# A helical minibinder against the flagellar secretion chaperone FliS

The starting design is an 89-residue minibinder that lays two helices and their connecting loop against FliS, a flagellar secretion chaperone from a Planctomycetota bacterium.

Target sequence: MSYTNVATNYRRNAILNASPEKLVILLYEGAIQKLERAKIQLGTPGQTHSPEVGENLGKAMAIIGELRASLDFEKGKDIAKQLDGLYEFCIDQIHHANVQRIPEALQPTIKVMKTLKEAWDEIVPA

Starting binder sequence: MKKYLDIIGILILLEKIFKVIIELAKDYPEYFSPRYVLRFLIVLYKAVEEAKEILKENDDEDNKEYKERLDKLEEEVEKEIEEVKEELE

The predicted pose of the binder on its target:
């Protein structure tokens, strides 16, 4: 068992036991982790075209899709629309990076996710 | 208490959204064009107005500070919309 496997199992257990508010933070952390891992792989000779890049980007897109699905358009129509638009931009940039194999194309998505995570960190007390 | 958390969370989120829109426009114009910036700012303006409507139903001293922050954010977003429109012309 590697340290990576232990960290992955901890994240899964935390997700299963998290309150709805903490679940959002854990989803952001997961997406950011996958995006940063993929960015490093894309920038590493020999790994740029590896299937692991696609796997990490696919997982990040799935997490962002879950965040989109959680939006409540009835209670915050324009607010939810704004988040949905940013998530759509993120997914588009992930797809662009995956097709072009350009690590820099992931930077805007990572910036969005980290900045939005700052908001959730302020909203949900430790 | 849920109303408070929703209002506070909305405000914090909208401020961070404005921040990231501006940073993307500055740092990544090749991926976040002025037309894209304008689209996001217009929706953000509407979202700020929606948040102000939600806040109006609360007459609490804590809400006074949040109203001031929303008013400031609305003004900054409106100014940025005008600047981006001029850039596109």
């Amino acid at each position: 068992m590697s340290y990576t496997n232990v960290a992955t199992n901890y994240r899964r257990n935390a997700i299963l036991n998290a309150s709805p508010e903490k679940l959002v933070i854990l989803l952001y952390e997961g997406a950011i982790q996958k995006l940063e891992r993929a960015k490093i792989q894309l920038g590493t000779p020999g790994q740029t075209h590896s299937p692991e890049v696609g796997e990490n980007l696919g997982k990040a897109m799935a997490i962002i899709g879950e965040l989109r699905a959680s939006l409540d358009f009835e209670k915050g129509k324009d607010i939810a629309k704004q988040l949905d638009g940013l998530y759509e931009f993120c997914i588009d940039q992930i797809h662009h990076a995956n097709v072009q194999r350009i690590p820099e194309a992931l930077q805007p998505t990572i910036k969005v996710m980290k900045t939005l995570k700052e908001a959730w960190d302020e909203i949900v007390p430790a | 208490m849920k109303k408070y958390l929703d209002i506070i969370g909305i405000l914090i989120l909208l401020e961070k959204i404005f921040k990231v829109i501006i940073e993307l426009a500055k740092d990544y114009p090749e991926y976040f064009s002025p037309r894209y910036v304008l689209r996001f700012l217009i929706v953000l303006y509407k979202a700020v107005e929606e948040a102000k409507e939600i806040l109006k139903e609360n007459d609490d001293e804590d809400n006074k500070e949040y109203k001031e922050r929303l008013d400031k954010l609305e003004e900054e977003v409106e100014k940025e919309i005008e600047e981006v429109k001029e850039e596109l012309e």

The binder's first helix runs along target residues 108 to 123 and also reaches Ile79, Leu83 and Leu86. Aromatic side chains in the loop cover the target's Phe89 and Pro108, and the second helix follows target residues 76 to 89.

All structures and effects described here come from a prediction model, and real binding may differ. Each round mutates the template, the best design so far. Mutated residues belong to the binder, and the residues they contact belong to the target.

## Round 1: L5H/F32R

Leu5 grazes Ile123, and Phe32 rests on Phe89. L5H/F32R is a large predicted loss for binding. His5 has no stable partner, while Arg32 still reaches Phe89. A charged chain may be a poor substitute for a ring against this aromatic surface, though either mutation could be responsible.

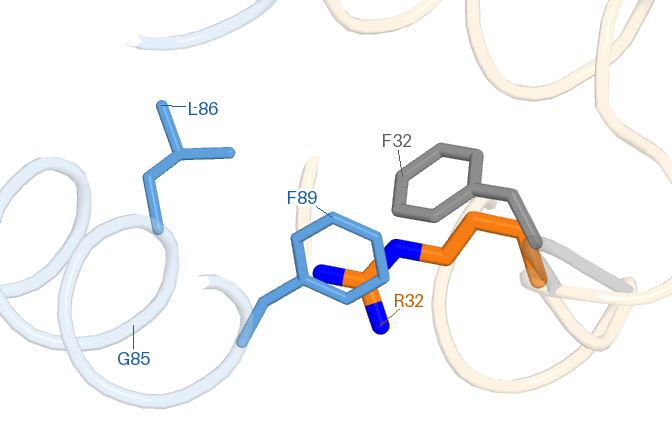
F32R beside target Gly85, Leu86 and Phe89, with the old side chain gray, the new one orange and target residues blue. Throughout, dashed lines are the polar contacts of just the one model drawn; only those that persist from model to model count as bonds in the text.

## Round 2: K19E/Y28L/F32L

Lys19 forms a salt bridge with Glu118, Tyr28 lies on Gln107 and Pro108, and Phe32 meets Phe89. Predicted affinity following K19E/Y28L/F32L decreases sharply relative to the template. Both leucines keep the old partners but lack flat aromatic faces. Glu19 touches Thr115 and puts a negative charge near Glu118, so repulsion may compound poorer packing.

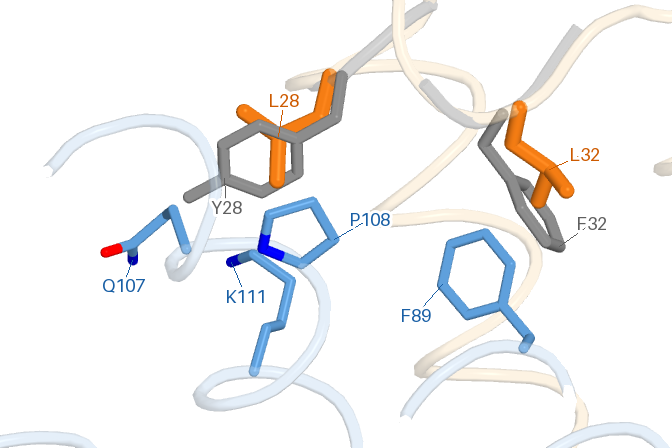
Y28L and F32L with target Phe89, Gln107, Pro108 and Lys111.

## Round 3: I12R/L13I

Ile12 sits against Ala119, Glu122 and Ile123, and Leu13 against Leu83. Once I12R/L13I is introduced, the binder is expected to bind much more weakly. Arg12 gains a salt bridge to Glu122 but leaves Ile123, while Ile13 adds Ala119 and Trp120. The new contacts may not repay the lost nonpolar packing.

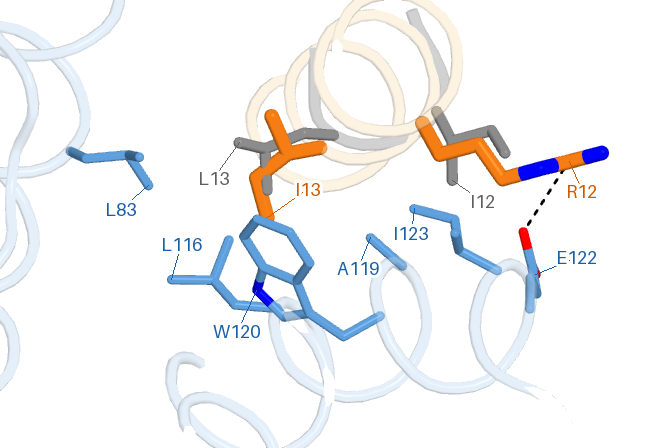
I12R and L13I with target Leu83, Leu116, Ala119, Trp120, Glu122 and Ile123.

## Round 4: E23S/L44K/K46I

Glu23 pairs with Lys111, Leu44 brushes Gln82, and Lys46 lies against Asp78. E23S/L44K/K46I is a major loss for modelled binding. The binder shifts on the target, Ser23 touches Lys111 without a salt bridge, and neither Lys44 nor Ile46 holds a contact. Losing the charge pair may contribute, but the shift obscures the cause.

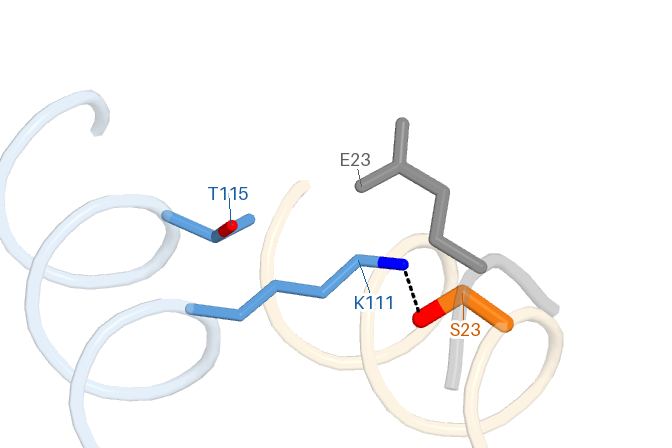
E23S near target Lys111 and Thr115.

## Round 5: I12T/K46R

Ile12 covers Ala119, Glu122 and Ile123, while Lys46 meets Asp78. With I12T/K46R, computed affinity decreases. Arg46 forms a salt bridge with Asp78 but also approaches the like-charged Lys81. Thr12, like Arg12 before it, loses Ile123, suggesting that this patch prefers a substantial hydrophobic side chain.

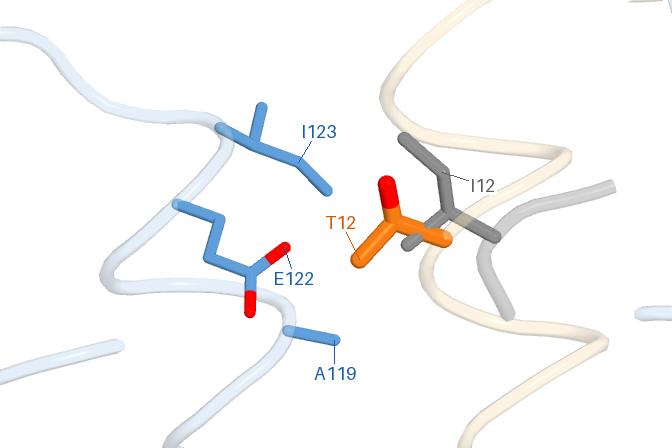
I12T with target Ala119, Glu122 and Ile123.

## Round 6: K16G/I17L

Lys16 lies across Thr115, Glu118 and Ala119 and forms salt bridges with Glu118 and Glu122. Ile17 contacts Gln82, Leu83 and Leu86. K16G/I17L makes a far weaker binder in the prediction. Gly16 loses the bridges and most of the packing, and Leu17 trades Leu83 and Leu86 for Leu116. Glycine also tends to destabilize helices, which may add to the cost.

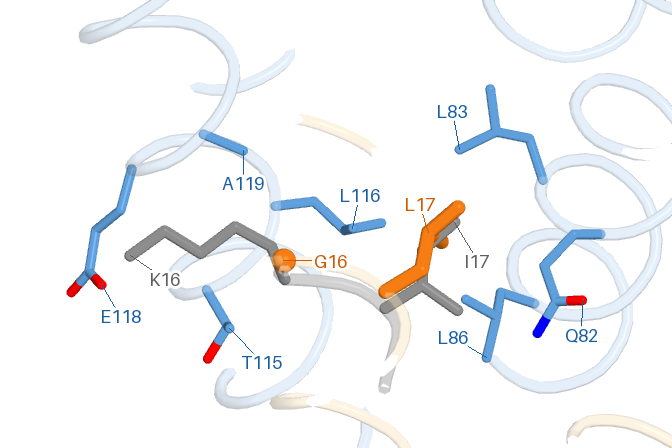
K16G and I17L among target Gln82, Leu83, Leu86, Thr115, Leu116, Glu118 and Ala119.

## Round 7: K16R/L24D/V43N

Lys16 pairs with Glu118 and Glu122, Leu24 nestles among Phe89, Pro108 and Val112, and Val43 meets Lys81 and Gln82. K16R/L24D/V43N is predicted to be a heavy loss for binding. Arg16 preserves both salt bridges, but Asp24 abandons the nonpolar cluster for a bridge to Lys111, and Asn43 only skims Gln82. The two polar replacements are the likelier cause.

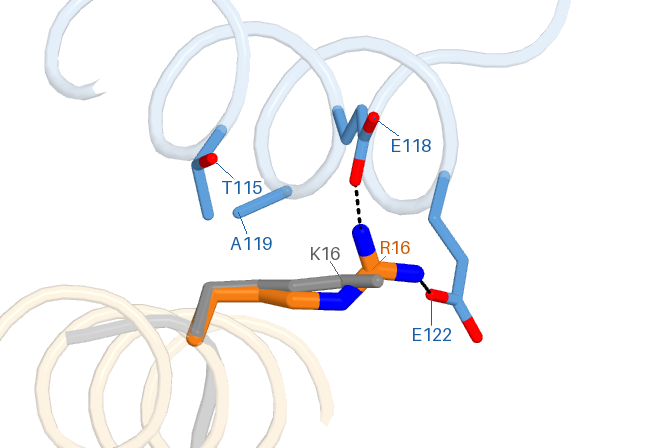
K16R with target Thr115, Glu118, Ala119 and Glu122.

## Round 8: I12H/V20Q

Ile12 contacts Ala119, Glu122 and Ile123, and Val20 fits against Lys111, Val112 and Thr115. Expected affinity falls steeply after I12H/V20Q. No reliable binding arrangement emerges, so new contacts cannot be described. Making both nonpolar positions polar plausibly undermines the first helix's hold.

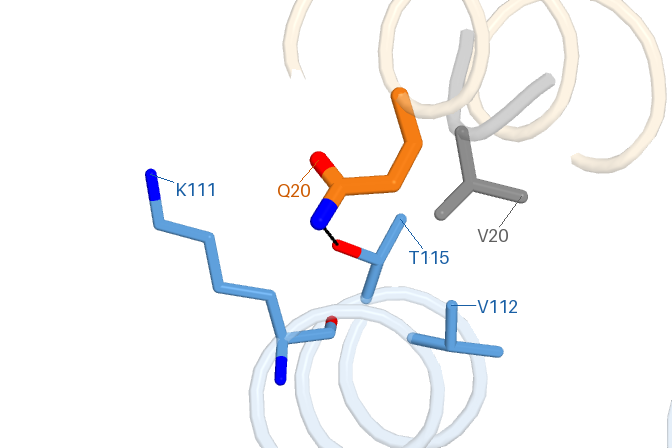
V20Q with target Lys111, Val112 and Thr115.

## Round 9: V20F/F32N/I54V

Val20 touches Lys111, Val112 and Thr115, Phe32 touches Phe89, and Ile54 has no regular partner. With V20F/F32N/I54V in place, predicted binding becomes much weaker. Asn32 loses Phe89, and Val54 stays out of contact. Phe20 reaches Leu86 but leaves Thr115, while the binder's Leu24 comes off Pro108 and Val112, hinting that the ring crowds its neighbor.

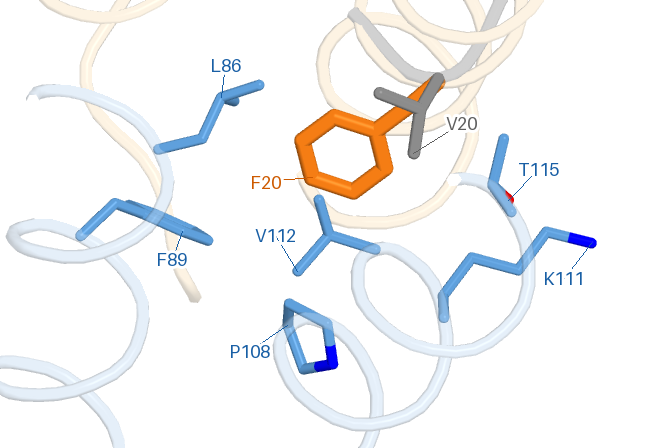
V20F among target Leu86, Phe89, Pro108, Lys111, Val112 and Thr115.

## Round 10: I21V/E50I

Ile21 lightly touches Gln82. Glu50 lies along Gly76 to Asp78 and hydrogen-bonds to the backbone of Lys77, Asp78 and Ile79. I21V/E50I is a large computed loss for binding. Val21 loses contact, and Ile50 merely grazes Asp78. A carboxylate can accept hydrogen bonds from exposed backbone amides at the start of a helix and isoleucine's side chain cannot, which probably matters here.

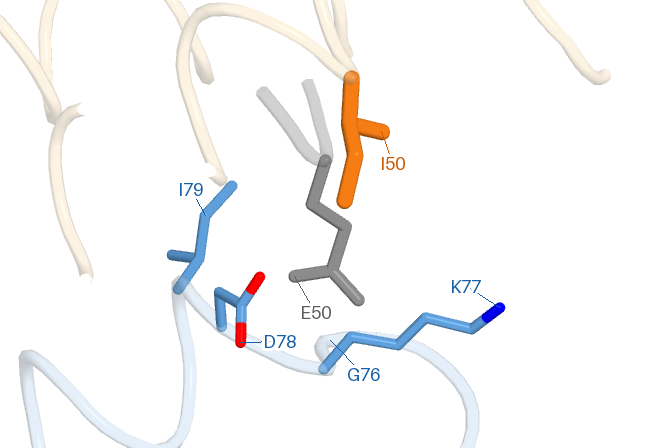
E50I beside target Gly76, Lys77, Asp78 and Ile79.

## Round 11: K2P/I17F/E23D

Lys2 sits near the like-charged Lys75, Ile17 contacts Gln82, Leu83 and Leu86, and Glu23 pairs with Lys111. Predicted affinity following K2P/I17F/E23D increases, and this design becomes the template.

Phe17 keeps the old contacts and extends to Ile79 and Leu116, apparently filling the hydrophobic groove between target helices more completely. Pro2 removes the charge conflict and settles on Glu21 and Trp120, while the binder's Met1 hydrogen-bonds to Ser70. Asp23 retains its salt bridge, although the one between binder Lys19 and target Glu118 disappears. The gain belongs to the three mutations together.

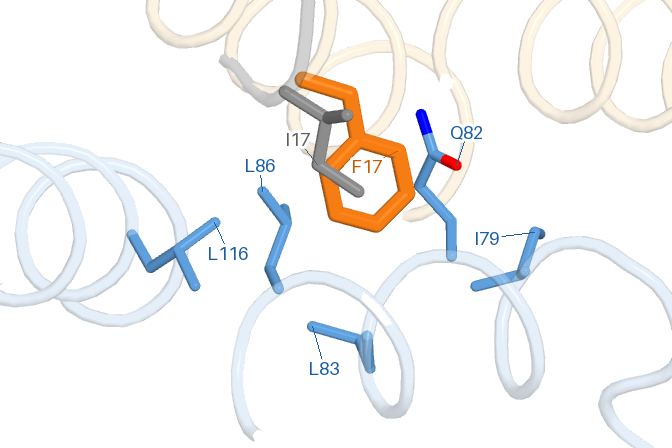
I17F among target Ile79, Gln82, Leu83, Leu86 and Leu116.

## Round 12: Y4N/V20I

Tyr4 brushes Glu21, and Val20 now contacts Leu86, Lys111, Val112 and Thr115. Once Y4N/V20I is introduced, modelled binding is neither clearly tighter nor weaker, so the template stays. Asn4 makes no lasting contact, and Ile20 exchanges Lys111 and Val112 for Leu116. The site seems to accept a slightly larger aliphatic side chain.

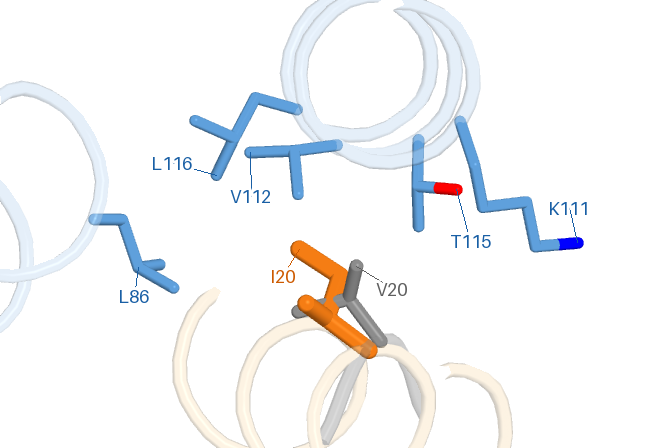
V20I with target Leu86, Lys111, Val112, Thr115 and Leu116.

## Round 13: F32M/F40Y/K46V

Phe32 rests on Phe89 and Lys46 on Asp78. Phe40 covers Gly85 and Leu86, with a backbone hydrogen bond to Gln82. F32M/F40Y/K46V is an expected loss for binding. All three positions keep their partners, and Tyr40 adds a hydrogen bond to the Gly85 backbone. However, the binder's Tyr36 leaves Phe89, so reduced aromatic packing there may explain the decline.

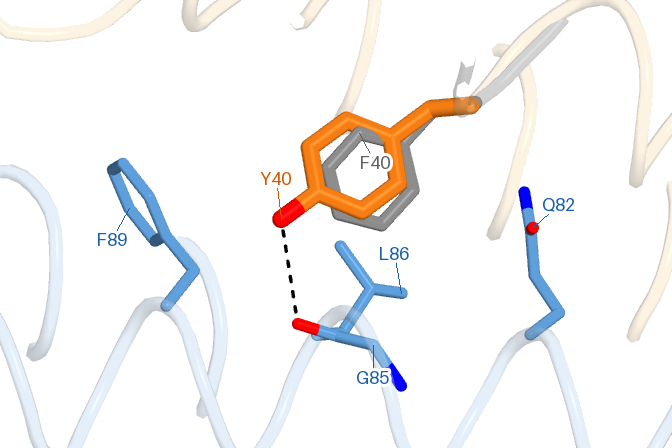
F40Y with target Gln82, Gly85, Leu86 and Phe89.

## Round 14: F17Y/F40M/V43M

Phe17 occupies the groove, Phe40 covers Gly85 and Leu86, and Val43 meets Asp78, Lys81 and Gln82. Computed affinity drops sharply with F17Y/F40M/V43M, and the binder has no dependable placement. Burying a hydroxyl in the hydrophobic groove could be costly, but the flexible methionines may share the blame.

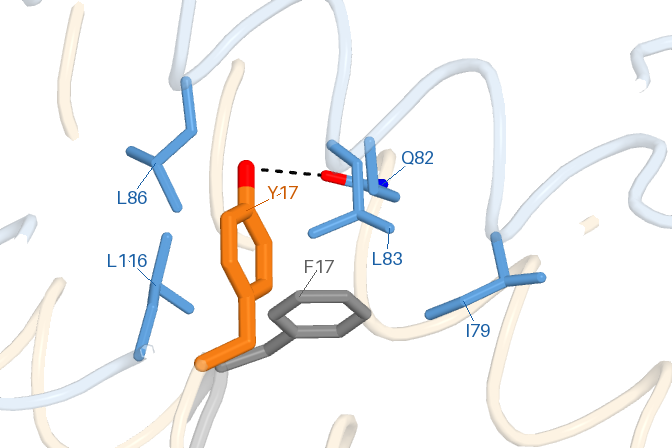
F17Y with target Ile79, Gln82, Leu83, Leu86 and Leu116.

## Round 15: F17W/L44I

Phe17 contacts Ile79, Gln82, Leu83, Leu86 and Leu116, while Leu44 skims Gln82. F17W/L44I yields a much weaker predicted binder. Trp17 loses Gln82 and Leu86, Ile44 loses contact, and the salt bridge from binder Lys16 to target Glu122 breaks. The larger ring system may fit the groove poorly.

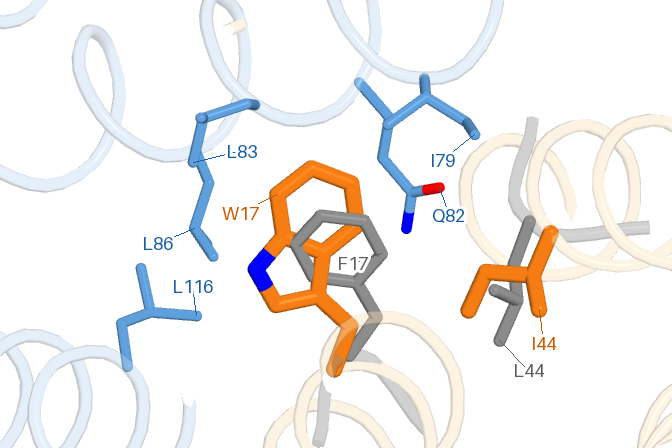
F17W and L44I with target Ile79, Gln82, Leu83, Leu86 and Leu116.

## Round 16: I10K/A51V

Ile10 lies against Ile79, and Ala51 has no steady partner. I10K/A51V is a predicted gain for binding and is carried into the template. Lys10 still packs against Ile79, presumably through its hydrocarbon stem. Val51 just reaches the same residue, and the binder's Leu14 now packs there too. Closer enclosure of Ile79 may help, though these modest changes do not fully explain the gain.

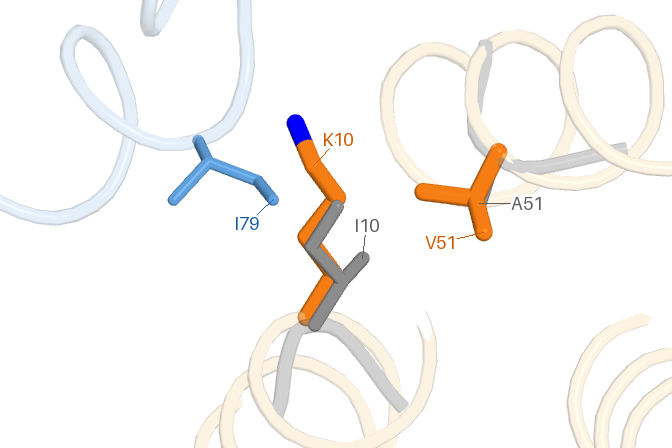
I10K and A51V around target Ile79.

## Round 17: V20I/K46V

Val20 contacts Leu86, Lys111, Val112 and Thr115, while Lys46 now only grazes Asp78. Expected affinity following V20I/K46V is roughly maintained, and the template is unchanged. Ile20 swaps Lys111 for Leu116, and Val46 packs against Asp78. Valine and isoleucine again appear interchangeable at position 20.

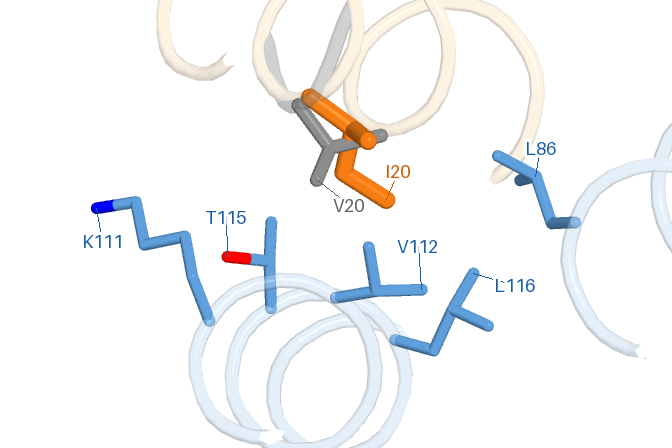
V20I beside target Leu86, Lys111, Val112, Thr115 and Leu116.

## Round 18: Y45K/K46V

Tyr45 has no consistent target contact, and Lys46 brushes Asp78. With Y45K/K46V, predicted binding is about as tight as before, and the template stands. Lys45 stays clear of the target, while Val46 again meets Asp78. The repeated tolerance of K46V suggests that the loss in round 13 came from F32M, F40Y or both.

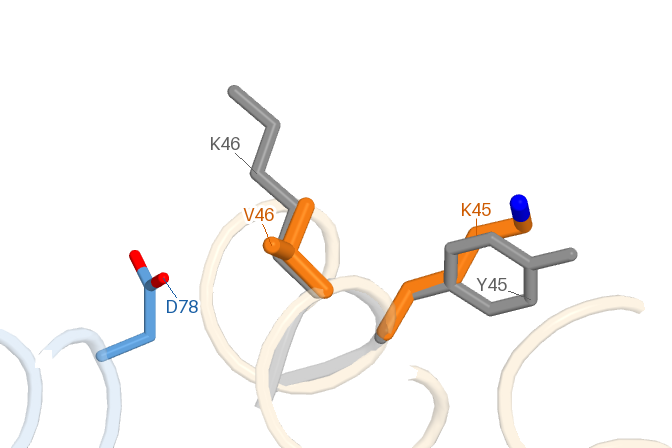
Y45K and K46V with target Asp78.

## The resulting design: K2P/I10K/I17F/E23D/A51V

The best design combines rounds 11 and 16. Its interface is modelled with confidence, and it is predicted to bind better than the starting design.

Final binder sequence: MPKYLDIIGKLILLEKFFKVIIDLAKDYPEYFSPRYVLRFLIVLYKAVEEVKEILKENDDEDNKEYKERLDKLEEEVEKEIEEVKEELE

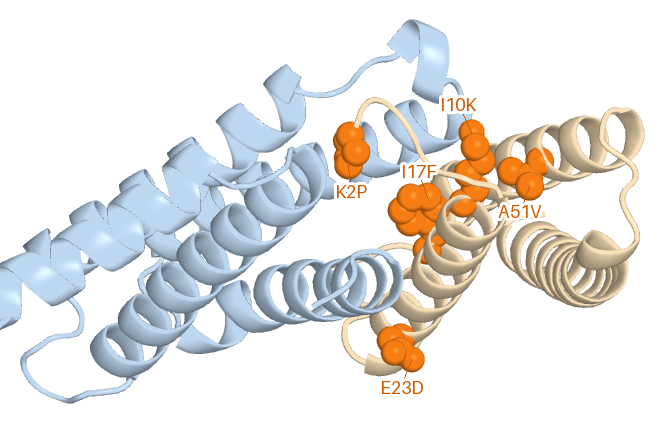
The final complex, with the target pale blue, the binder pale orange and side chains that differ from the start as orange spheres.

## What the predictions favor on FliS

Because mutations came in groups, preferences at single positions are inferences. The predictions favor a hydrophobic core on the binder's first helix: phenylalanine at 17 in the groove lined by target Ile79, Leu83, Leu86 and Leu116, isoleucine at 12, valine or isoleucine at 20, and leucine at 24. They also favor keeping the binder's Tyr28, Phe32 and Phe40 aromatic over the target surface around Pro108, Phe89 and Gly85.

Around that core, the favored binder has lysine at 16 facing target Glu118 and Glu122, an acid at 23 facing Lys111, and glutamate at 50 by the start of the helix at Asp78. Proline at 2 accompanies one gain, and lysine at 10 with valine at 51 the other. Binder positions 4, 45 and 46 appear more permissive.

The predictions argue against polar residues at binder positions 12, 20 and 24, a ring at 20, and tyrosine or tryptophan at 17. Designs that give up hydrophobic packing for a new salt bridge consistently fare worse in the model.